# Side-chain substitutions in a minibinder for a rhodanese-related sulfurtransferase

An arginine followed by a run of glycines marks the binding site on the target, a rhodanese-related sulfurtransferase from Thermodesulfobacteriota. Neighbouring helices and loops add acidic, polar and basic side chains. The starting design was a helical minibinder of 87 residues. Nothing was tested in the laboratory: all structures and effects on binding were computed.

Target sequence: MQKMLQMATMVLLLTLATSVSAFAYQYMTAAEVKQNIAAKTPMTLVDIQVEDEFNQHHIIGAQATYAYPVKSDADRNKMTPVITPLLSNNDLAVVVCPRGGGGAKRAYDLLLKSGVAEDRVYILEKGQAGWPYPELLD

Starting binder: NLEELFKQLDAEVNRDNDDEETEAQMALRRAIFGASNIEDLRKLIEMVERLLEKTAGNPKAPGRRTGYAYLLRVLRTKLAKAEAAAA

Here is the predicted structure of the unmutated complex.
Amino acid sequence: MQKMLQMATMVLLLTLATSVSAFAYQYMTAAEVKQNIAAKTPMTLVDIQVEDEFNQHHIIGAQATYAYPVKSDADRNKMTPVITPLLSNNDLAVVVCPRGGGGAKRAYDLLLKSGVAEDRVYILEKGQAGWPYPELLD
Amino acid sequence: NLEELFKQLDAEVNRDNDDEETEAQMALRRAIFGASNIEDLRKLIEMVERLLEKTAGNPKAPGRRTGYAYLLRVLRTKLAKAEAAAA
Repeated sequence: MQKMLQMATMVLLLTLATSVSAFAYQYMTAAEVKQNIAAKTPMTLVDIQVEDEFNQHHIIGAQATYAYPVKSDADRNKMTPVITPLLSNNDLAVVVCPRGGGGAKRAYDLLLKSGVAEDRVYILEKGQAGWPYPELLD
Repeated sequence: NLEELFKQLDAEVNRDNDDEETEAQMALRRAIFGASNIEDLRKLIEMVERLLEKTAGNPKAPGRRTGYAYLLRVLRTKLAKAEAAAA
């Protein structure tokens, strides 16, 4: 009974992990973000760039966390000031990563785990590196 | 130093677009965003131009090419500001 329960638990954990991994991350293109800025859509740009990169330039209105690469507990704790308002509003939450890769996915996962509804959470496709609108940089 | 960094980045240049930044890629970004003098900026520009050109031969690395093109724009902006300040 104990071995069967441990095997069932391991299979369930693997199934849950693969199910979570099977979900596609939601992406927003730079054009869609620009469109939302122009329309004044309630949206929080959750910027995870480190401080030197954020200070060099960032999308206008982006909320700094400095949390990249979002791997350690210390990294994740840096996102709390941006996450807290998102739990009490209806904003879209769009993660701005240097390239929109692994760091963005970990920040996305943290937003969901913290309680931000999945249909509100997006990753900026290609991140800051792919942003083609210099007129919207600060 | 930059020569060793370039060797590491060159060894990675043919990898497919990946989700995770390598230690060499992180070191490159730190070097670029931390650089301020004209000589260092020009050396970094030359290195990133070489990397960008090498990625042109790999159609499976469009994200890496976009990344290097971005870093090159950052460097050119920093160089222009440094040159203006020195004039």

In the starting model, the binder's acidic loop, Asp18 to Glu21, met the target's Arg99, Gly102, Lys105, Arg106 and Tyr68. Binder helix 2 faced the target's Asp52, Glu53, Gln56 and Pro98, while helix 4 reached Gln56, His57, Gln128 and Ala129. Each variant was made from, and compared with, the best design so far.

## 1. Positions 63 and 66

Changing glycine 63 to serine and threonine 66 to tyrosine, both in helix 4, gave a variant that ranked higher. Gly63 had lacked a steady contact, and Thr66 had only grazed the target. Ser63 hydrogen-bonded to the target's Arg99, while Tyr66 bonded to that residue's backbone and packed against Arg99, Lys126 and Ala129. Either substitution could explain the gain, and both were carried forward.

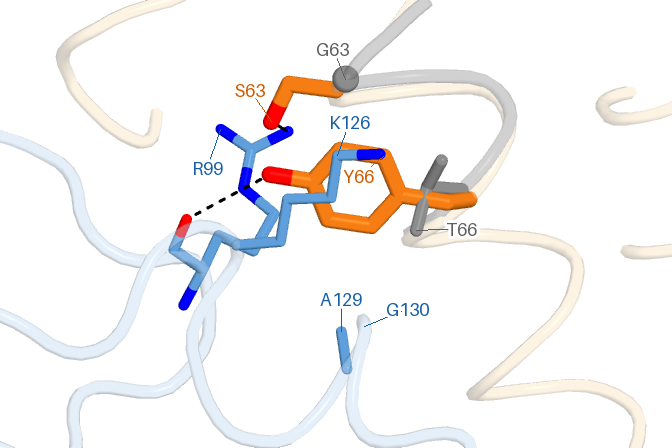
Glycine 63 to serine and threonine 66 to tyrosine, with old side chains gray, new ones orange, and target Arg99, Lys126, Ala129 and Gly130 blue. The close-ups each come from a single predicted structure, whose polar contacts are dashed; the text counts only contacts that most of the models share.

## 2. Position 33

Phenylalanine 33 to tryptophan, in helix 2, was expected to reduce affinity. Phenylalanine had rested on the target's Asp52, Glu53 and Gln56. The indole hydrogen-bonded to Glu53 but traded Gln56 for Val50, suggesting that the larger ring fitted this patch less well.

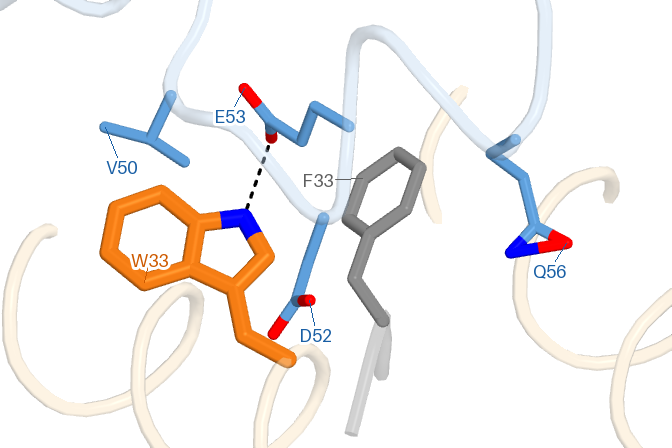
Phenylalanine 33 to tryptophan, with target Val50, Asp52, Glu53 and Gln56.

## 3. Position 70

Tyrosine 70 to tryptophan, in helix 4, scored about level and was not kept. The new ring still packed on the target's His57, Gln128 and Ala129 but lost the hydrogen bond to His57. A broad aromatic face may have mattered more than the hydroxyl.

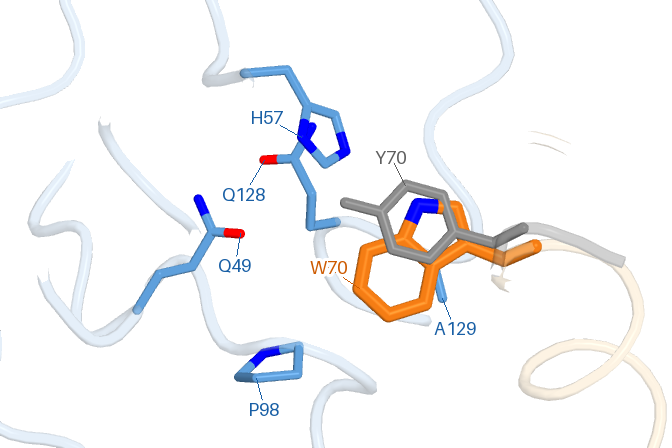
Tyrosine 70 to tryptophan, with target His57, Gln128 and Ala129.

## 4. Positions 33 and 67

Phenylalanine 33 to methionine, together with glycine 67 to phenylalanine, scored below the best design so far. Met33 lost the target's Asp52. Phe67 packed on Arg99, which glycine had only brushed, but the binder's Tyr66 lost its bond to the Arg99 backbone and its packing on Ala129. The added ring may have crowded Tyr66, although neither substitution was tested alone.

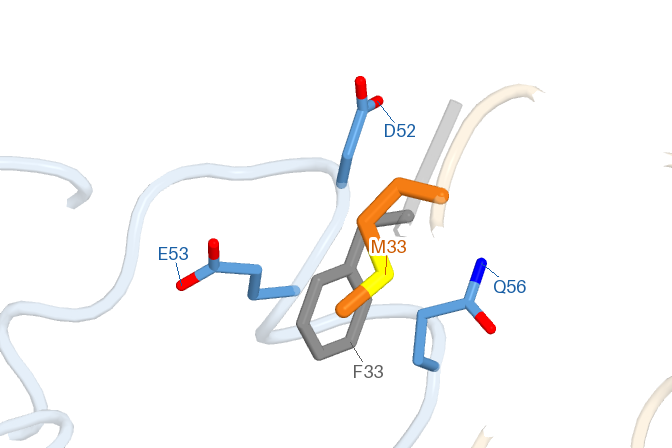
Phenylalanine 33 to methionine, with target Asp52, Glu53 and Gln56.

## 5. Position 63

With serine 63 to tryptophan, the design ranked lower. Packing replaced the hydrogen bond to the target's Arg99, and the binder's Asp19 no longer lay against target Gly101. A compact or flexible polar group probably suited this arginine better than a bulky ring.

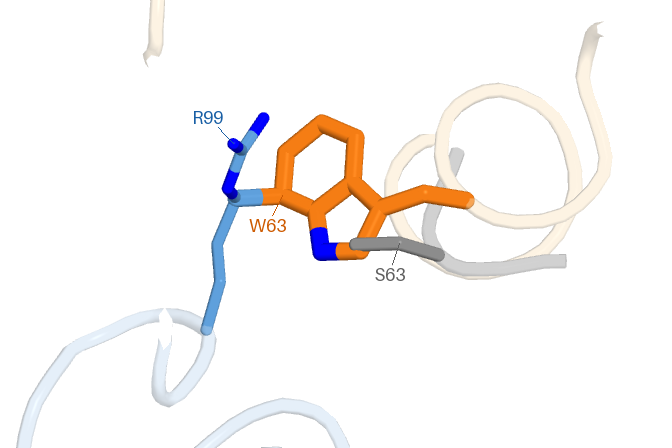
Serine 63 to tryptophan, with target Arg99.

## 6. Position 29

Arginine 29 to methionine, in helix 2, scored far below the best design so far. Arginine had formed a salt bridge with the target's Glu53 and packed on Pro98. The variant could not be placed reliably on the target, plausibly because methionine offered Glu53 no polar partner.

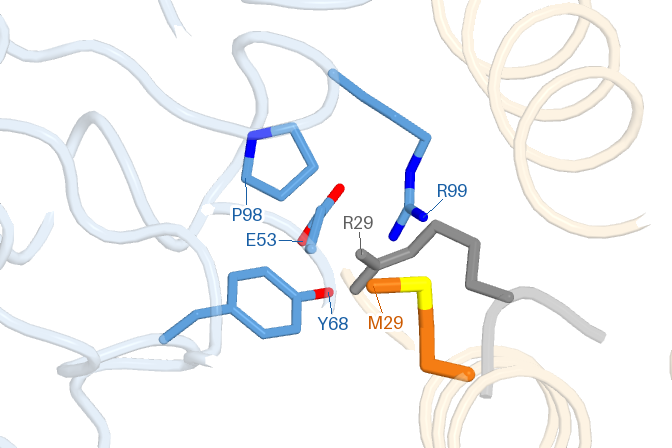
Arginine 29 to methionine, with target Glu53, Tyr68, Pro98 and Arg99.

## 7. Positions 33 and 66

Combining phenylalanine 33 to aspartate with tyrosine 66 to arginine was expected to reduce affinity sharply. No dependable binding arrangement emerged. In the earlier pose, Asp33 would have faced the target's acidic Asp52 and Glu53, and Arg66 its basic Arg99 and Lys126. Repulsion or lost ring packing at either position could have been responsible.

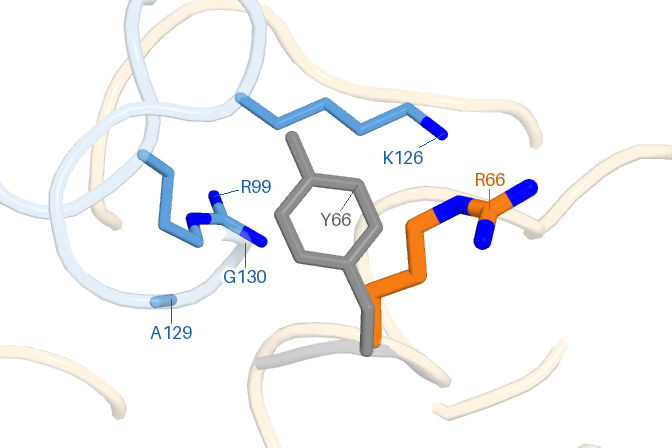
Tyrosine 66 to arginine, with the variant laid onto the earlier design's pose beside target Arg99, Lys126 and Ala129.

## 8. Position 77

Threonine 77 to glutamate, in helix 4, ranked far higher and was carried forward. Threonine had made no lasting contact, whereas glutamate hydrogen-bonded to the target's Gln56 and His57. Its longer side chain apparently brought an acceptor within reach of these donors.

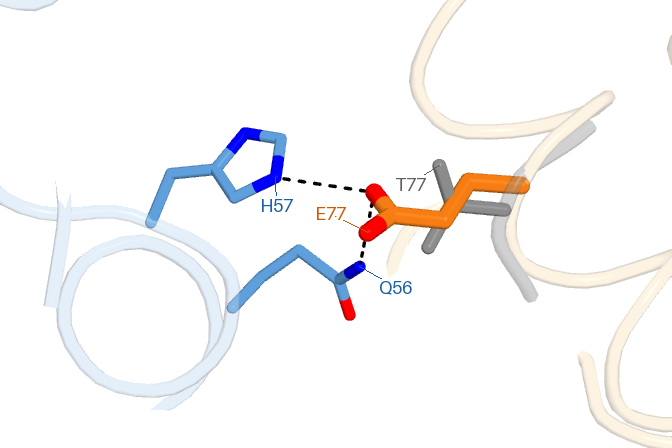
Threonine 77 to glutamate, with target Gln56 and His57.

## 9. Position 25

Glutamine 25 to glutamate, in helix 2, was expected to enhance affinity and was retained. Glutamine had skimmed the target's Arg99, and glutamate made no steady contact. Elsewhere, the binder's Met26 settled on target Tyr68, and its Arg15 approached the like-charged Arg99. The contacts did not clearly explain the gain, though longer-range attraction between Glu25 and Arg99 was possible.

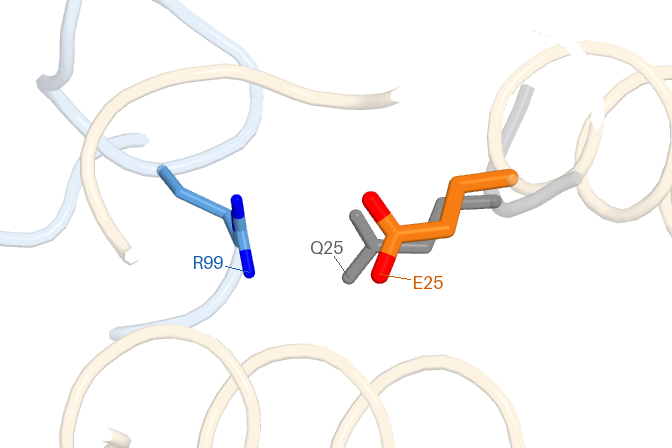
Glutamine 25 to glutamate, with target Arg99.

## 10. Positions 33 and 77

The variant carrying phenylalanine 33 to leucine and glutamate 77 to asparagine ranked far lower. Leu33 kept the same target neighbours, but the shorter, neutral Asn77 lost the bond to His57. The binder's Tyr66 also disengaged from target Arg99. Variant 8 made position 77 the likelier cause, without clearing the leucine.

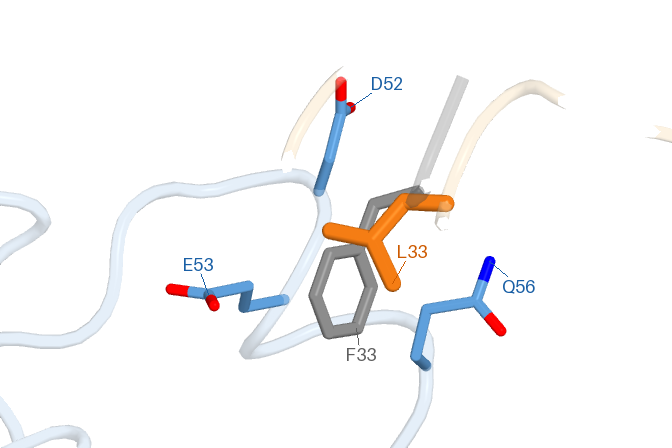
Phenylalanine 33 to leucine, with target Asp52, Glu53 and Gln56.

## 11. Position 63

Serine 63 to glutamine left the ranking essentially unchanged, and serine stayed. Glutamine preserved the hydrogen bond to the target's Arg99 and added packing there. Unlike tryptophan, both polar residues supplied that bond, which seemed to be what this position needed.

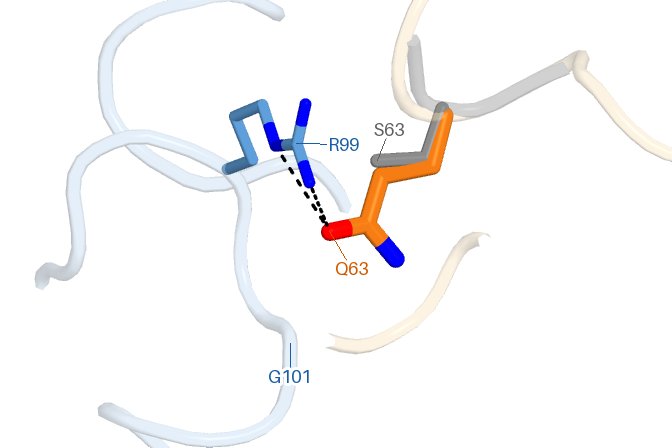
Serine 63 to glutamine, with target Arg99 and Gly101.

## 12. Positions 21 and 73

Glutamate 21 to aspartate, paired with arginine 73 to tyrosine, scored on a par and was not adopted. In the binder's loop, Asp21 kept the hydrogen bond to target Tyr68 and gained a salt bridge with Arg99. In helix 4, Tyr73 gave up arginine's bond to the target's Ala129 backbone and only grazed His57. Gain and loss may have cancelled.

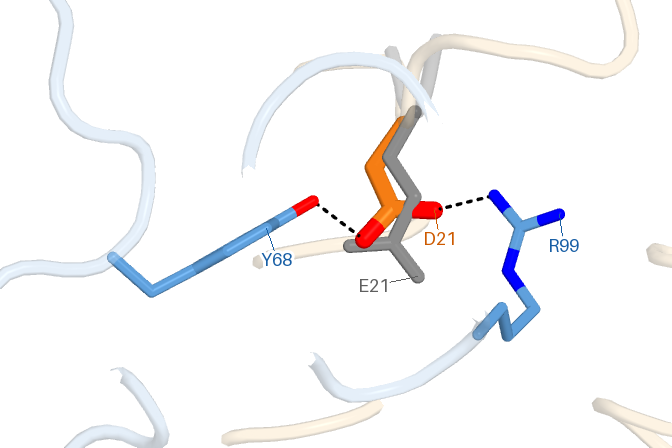
Glutamate 21 to aspartate, with target Tyr68 and Arg99.

## 13. Position 70

Tyrosine 70 to leucine was expected to reduce affinity greatly. Tyrosine had packed on the target's His57 and Ala129, and without it the modelled complex became uncertain. Since tryptophan had been tolerated, the position appeared to need an aromatic ring rather than hydrophobicity alone.

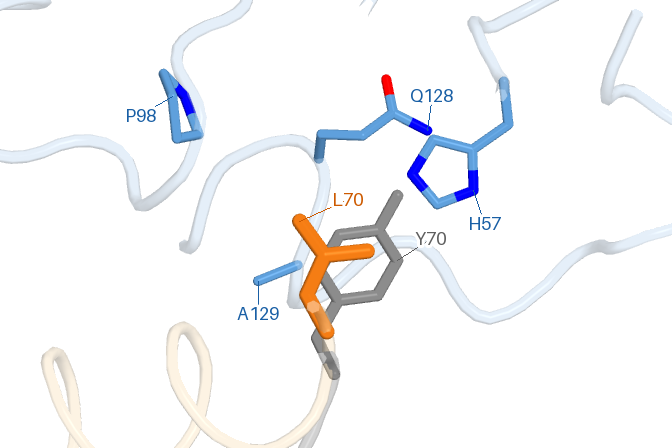
Tyrosine 70 to leucine, with target His57, Pro98, Gln128 and Ala129.

## 14. Position 29

Arginine 29 to phenylalanine ranked lower. The ring made only glancing contact with the target's Glu53 and left Pro98. New salt bridges from the binder's Asp18 and Glu21 to target Arg99 apparently did not make up for the one lost at Glu53.

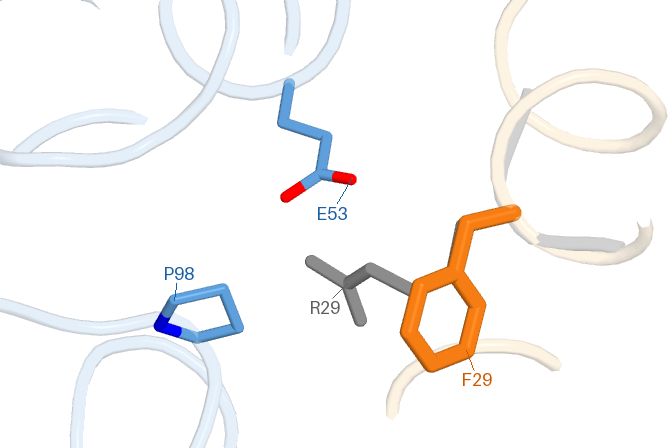
Arginine 29 to phenylalanine, with target Glu53 and Pro98.

## 15. Position 78

After lysine 78 to leucine, in helix 4, the design scored about the same, and lysine stayed. Leucine scarcely reached the target's Gln56, on which lysine had packed, so that contact probably contributed little.

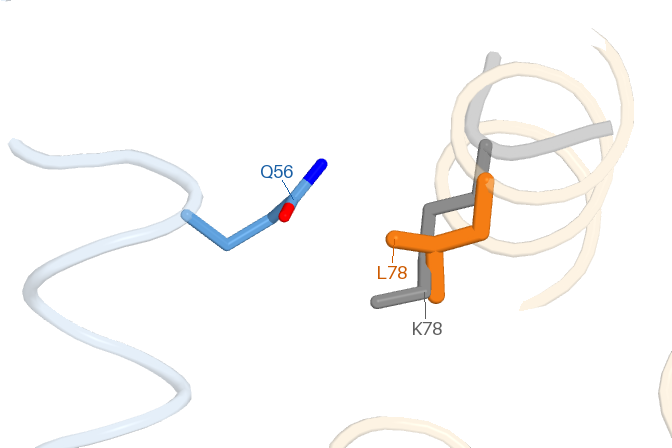
Lysine 78 to leucine, with target Gln56.

## 16. Position 29

Arginine 29 to histidine ranked level with the best design so far and was not kept. Histidine lost the target's Pro98 but hydrogen-bonded to Glu53 and packed against it. The new salt bridges to target Arg99 matched those in the phenylalanine variant, so the polar bond to Glu53 probably made the difference.

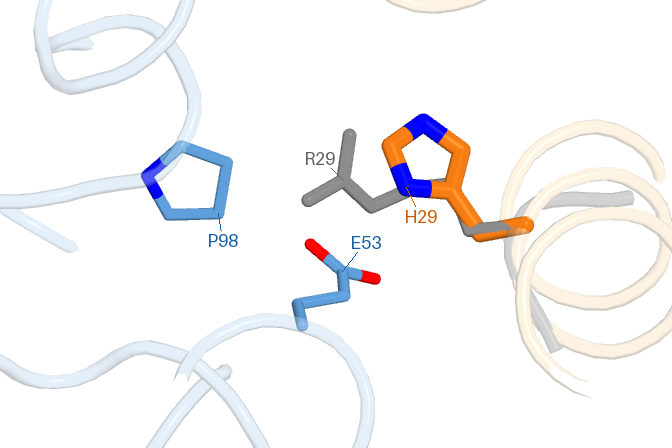
Arginine 29 to histidine, with target Glu53 and Pro98.

## 17. Positions 21 and 29

Glutamate 21 to lysine with arginine 29 to alanine ranked far lower. Ala29 hardly reached the target's Glu53. Lys21 took over that salt bridge, but lost the hydrogen bond to Tyr68 and lay against the positive Arg99. Whichever substitution cost more, a salt bridge from the loop did not rescue the pair.

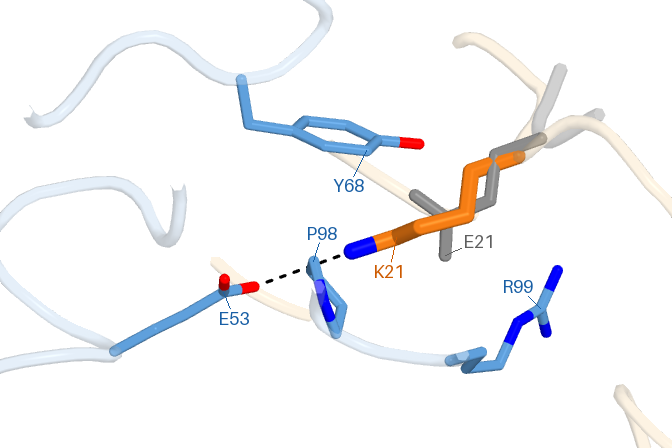
Glutamate 21 to lysine, with target Glu53, Tyr68, Pro98 and Arg99.

## 18. Positions 21 and 70

Glutamate 21 to tyrosine plus tyrosine 70 to glutamine scored far below the best design so far. No trustworthy complex was obtained. The pair removed both the carboxylate bonded to target Tyr68 and the ring against His57. Variant 13 suggested that losing the ring could have sufficed.

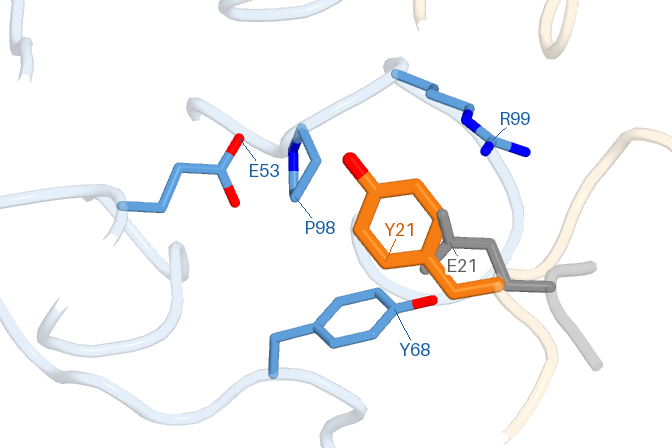
Glutamate 21 to tyrosine, with target Glu53, Tyr68, Pro98 and Arg99.

## 19. Position 78

Lysine 78 to valine made little difference to the ranking and was not retained. Like leucine, valine only brushed the target's Gln56, again implying that lysine's packing was dispensable.

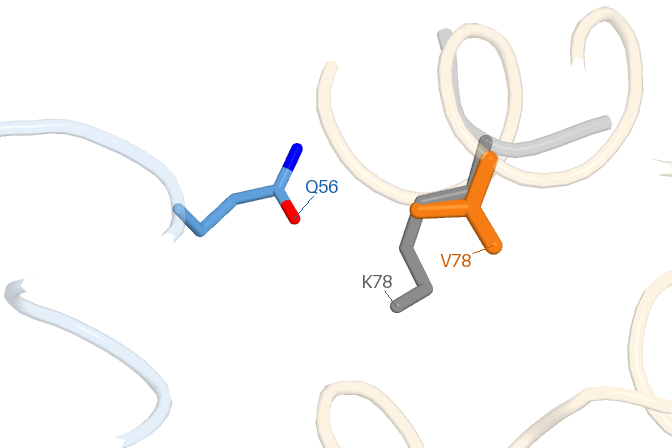
Lysine 78 to valine, with target Gln56.

## The final design and the target's preferences

Variant 9 was the best overall. It combined glutamine 25 to glutamate, glycine 63 to serine, threonine 66 to tyrosine and threonine 77 to glutamate. It ranked far higher than the starting design, and its interface was predicted with confidence.

Final binder: NLEELFKQLDAEVNRDNDDEETEAEMALRRAIFGASNIEDLRKLIEMVERLLEKTAGNPKAPSRRYGYAYLLRVLREKLAKAEAAAA

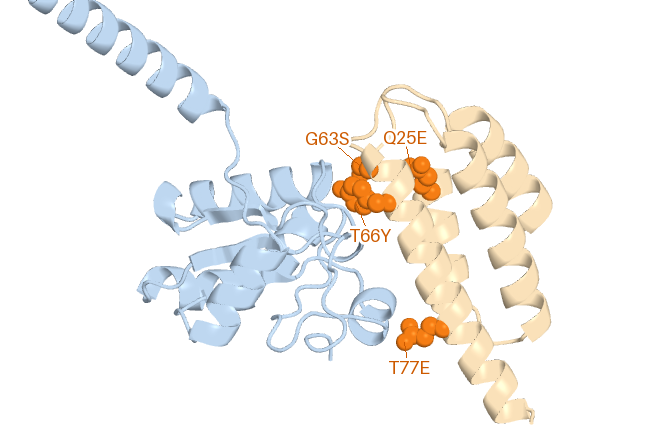
The final complex, with the target pale blue, the binder pale orange, and side chains that differ from the start as orange spheres.

The predictions favored an aromatic ring at binder position 70 and a glutamate at 77, both engaging the target's His57. They also favored arginine or histidine at 29 to bond with target Glu53, and phenylalanine at 33 against Asp52, Glu53 and Gln56. Around the target's Arg99, they favored serine or glutamine at binder position 63, tyrosine at 66 (introduced only alongside Ser63) and glutamate at 25. The binder's acidic loop complemented the target's Lys105 and Arg106, although Asp19 and Glu20 were never varied. Position 78 was permissive.

The predictions argued against nonpolar residues at binder position 29, tryptophan at 33 or 63, and loss of the ring at 70. With less certainty, because these came from paired substitutions, they also disfavored removing the acid at 21 or 77, adding bulk at 67, and placing like charges opposite the target's acidic or basic patches.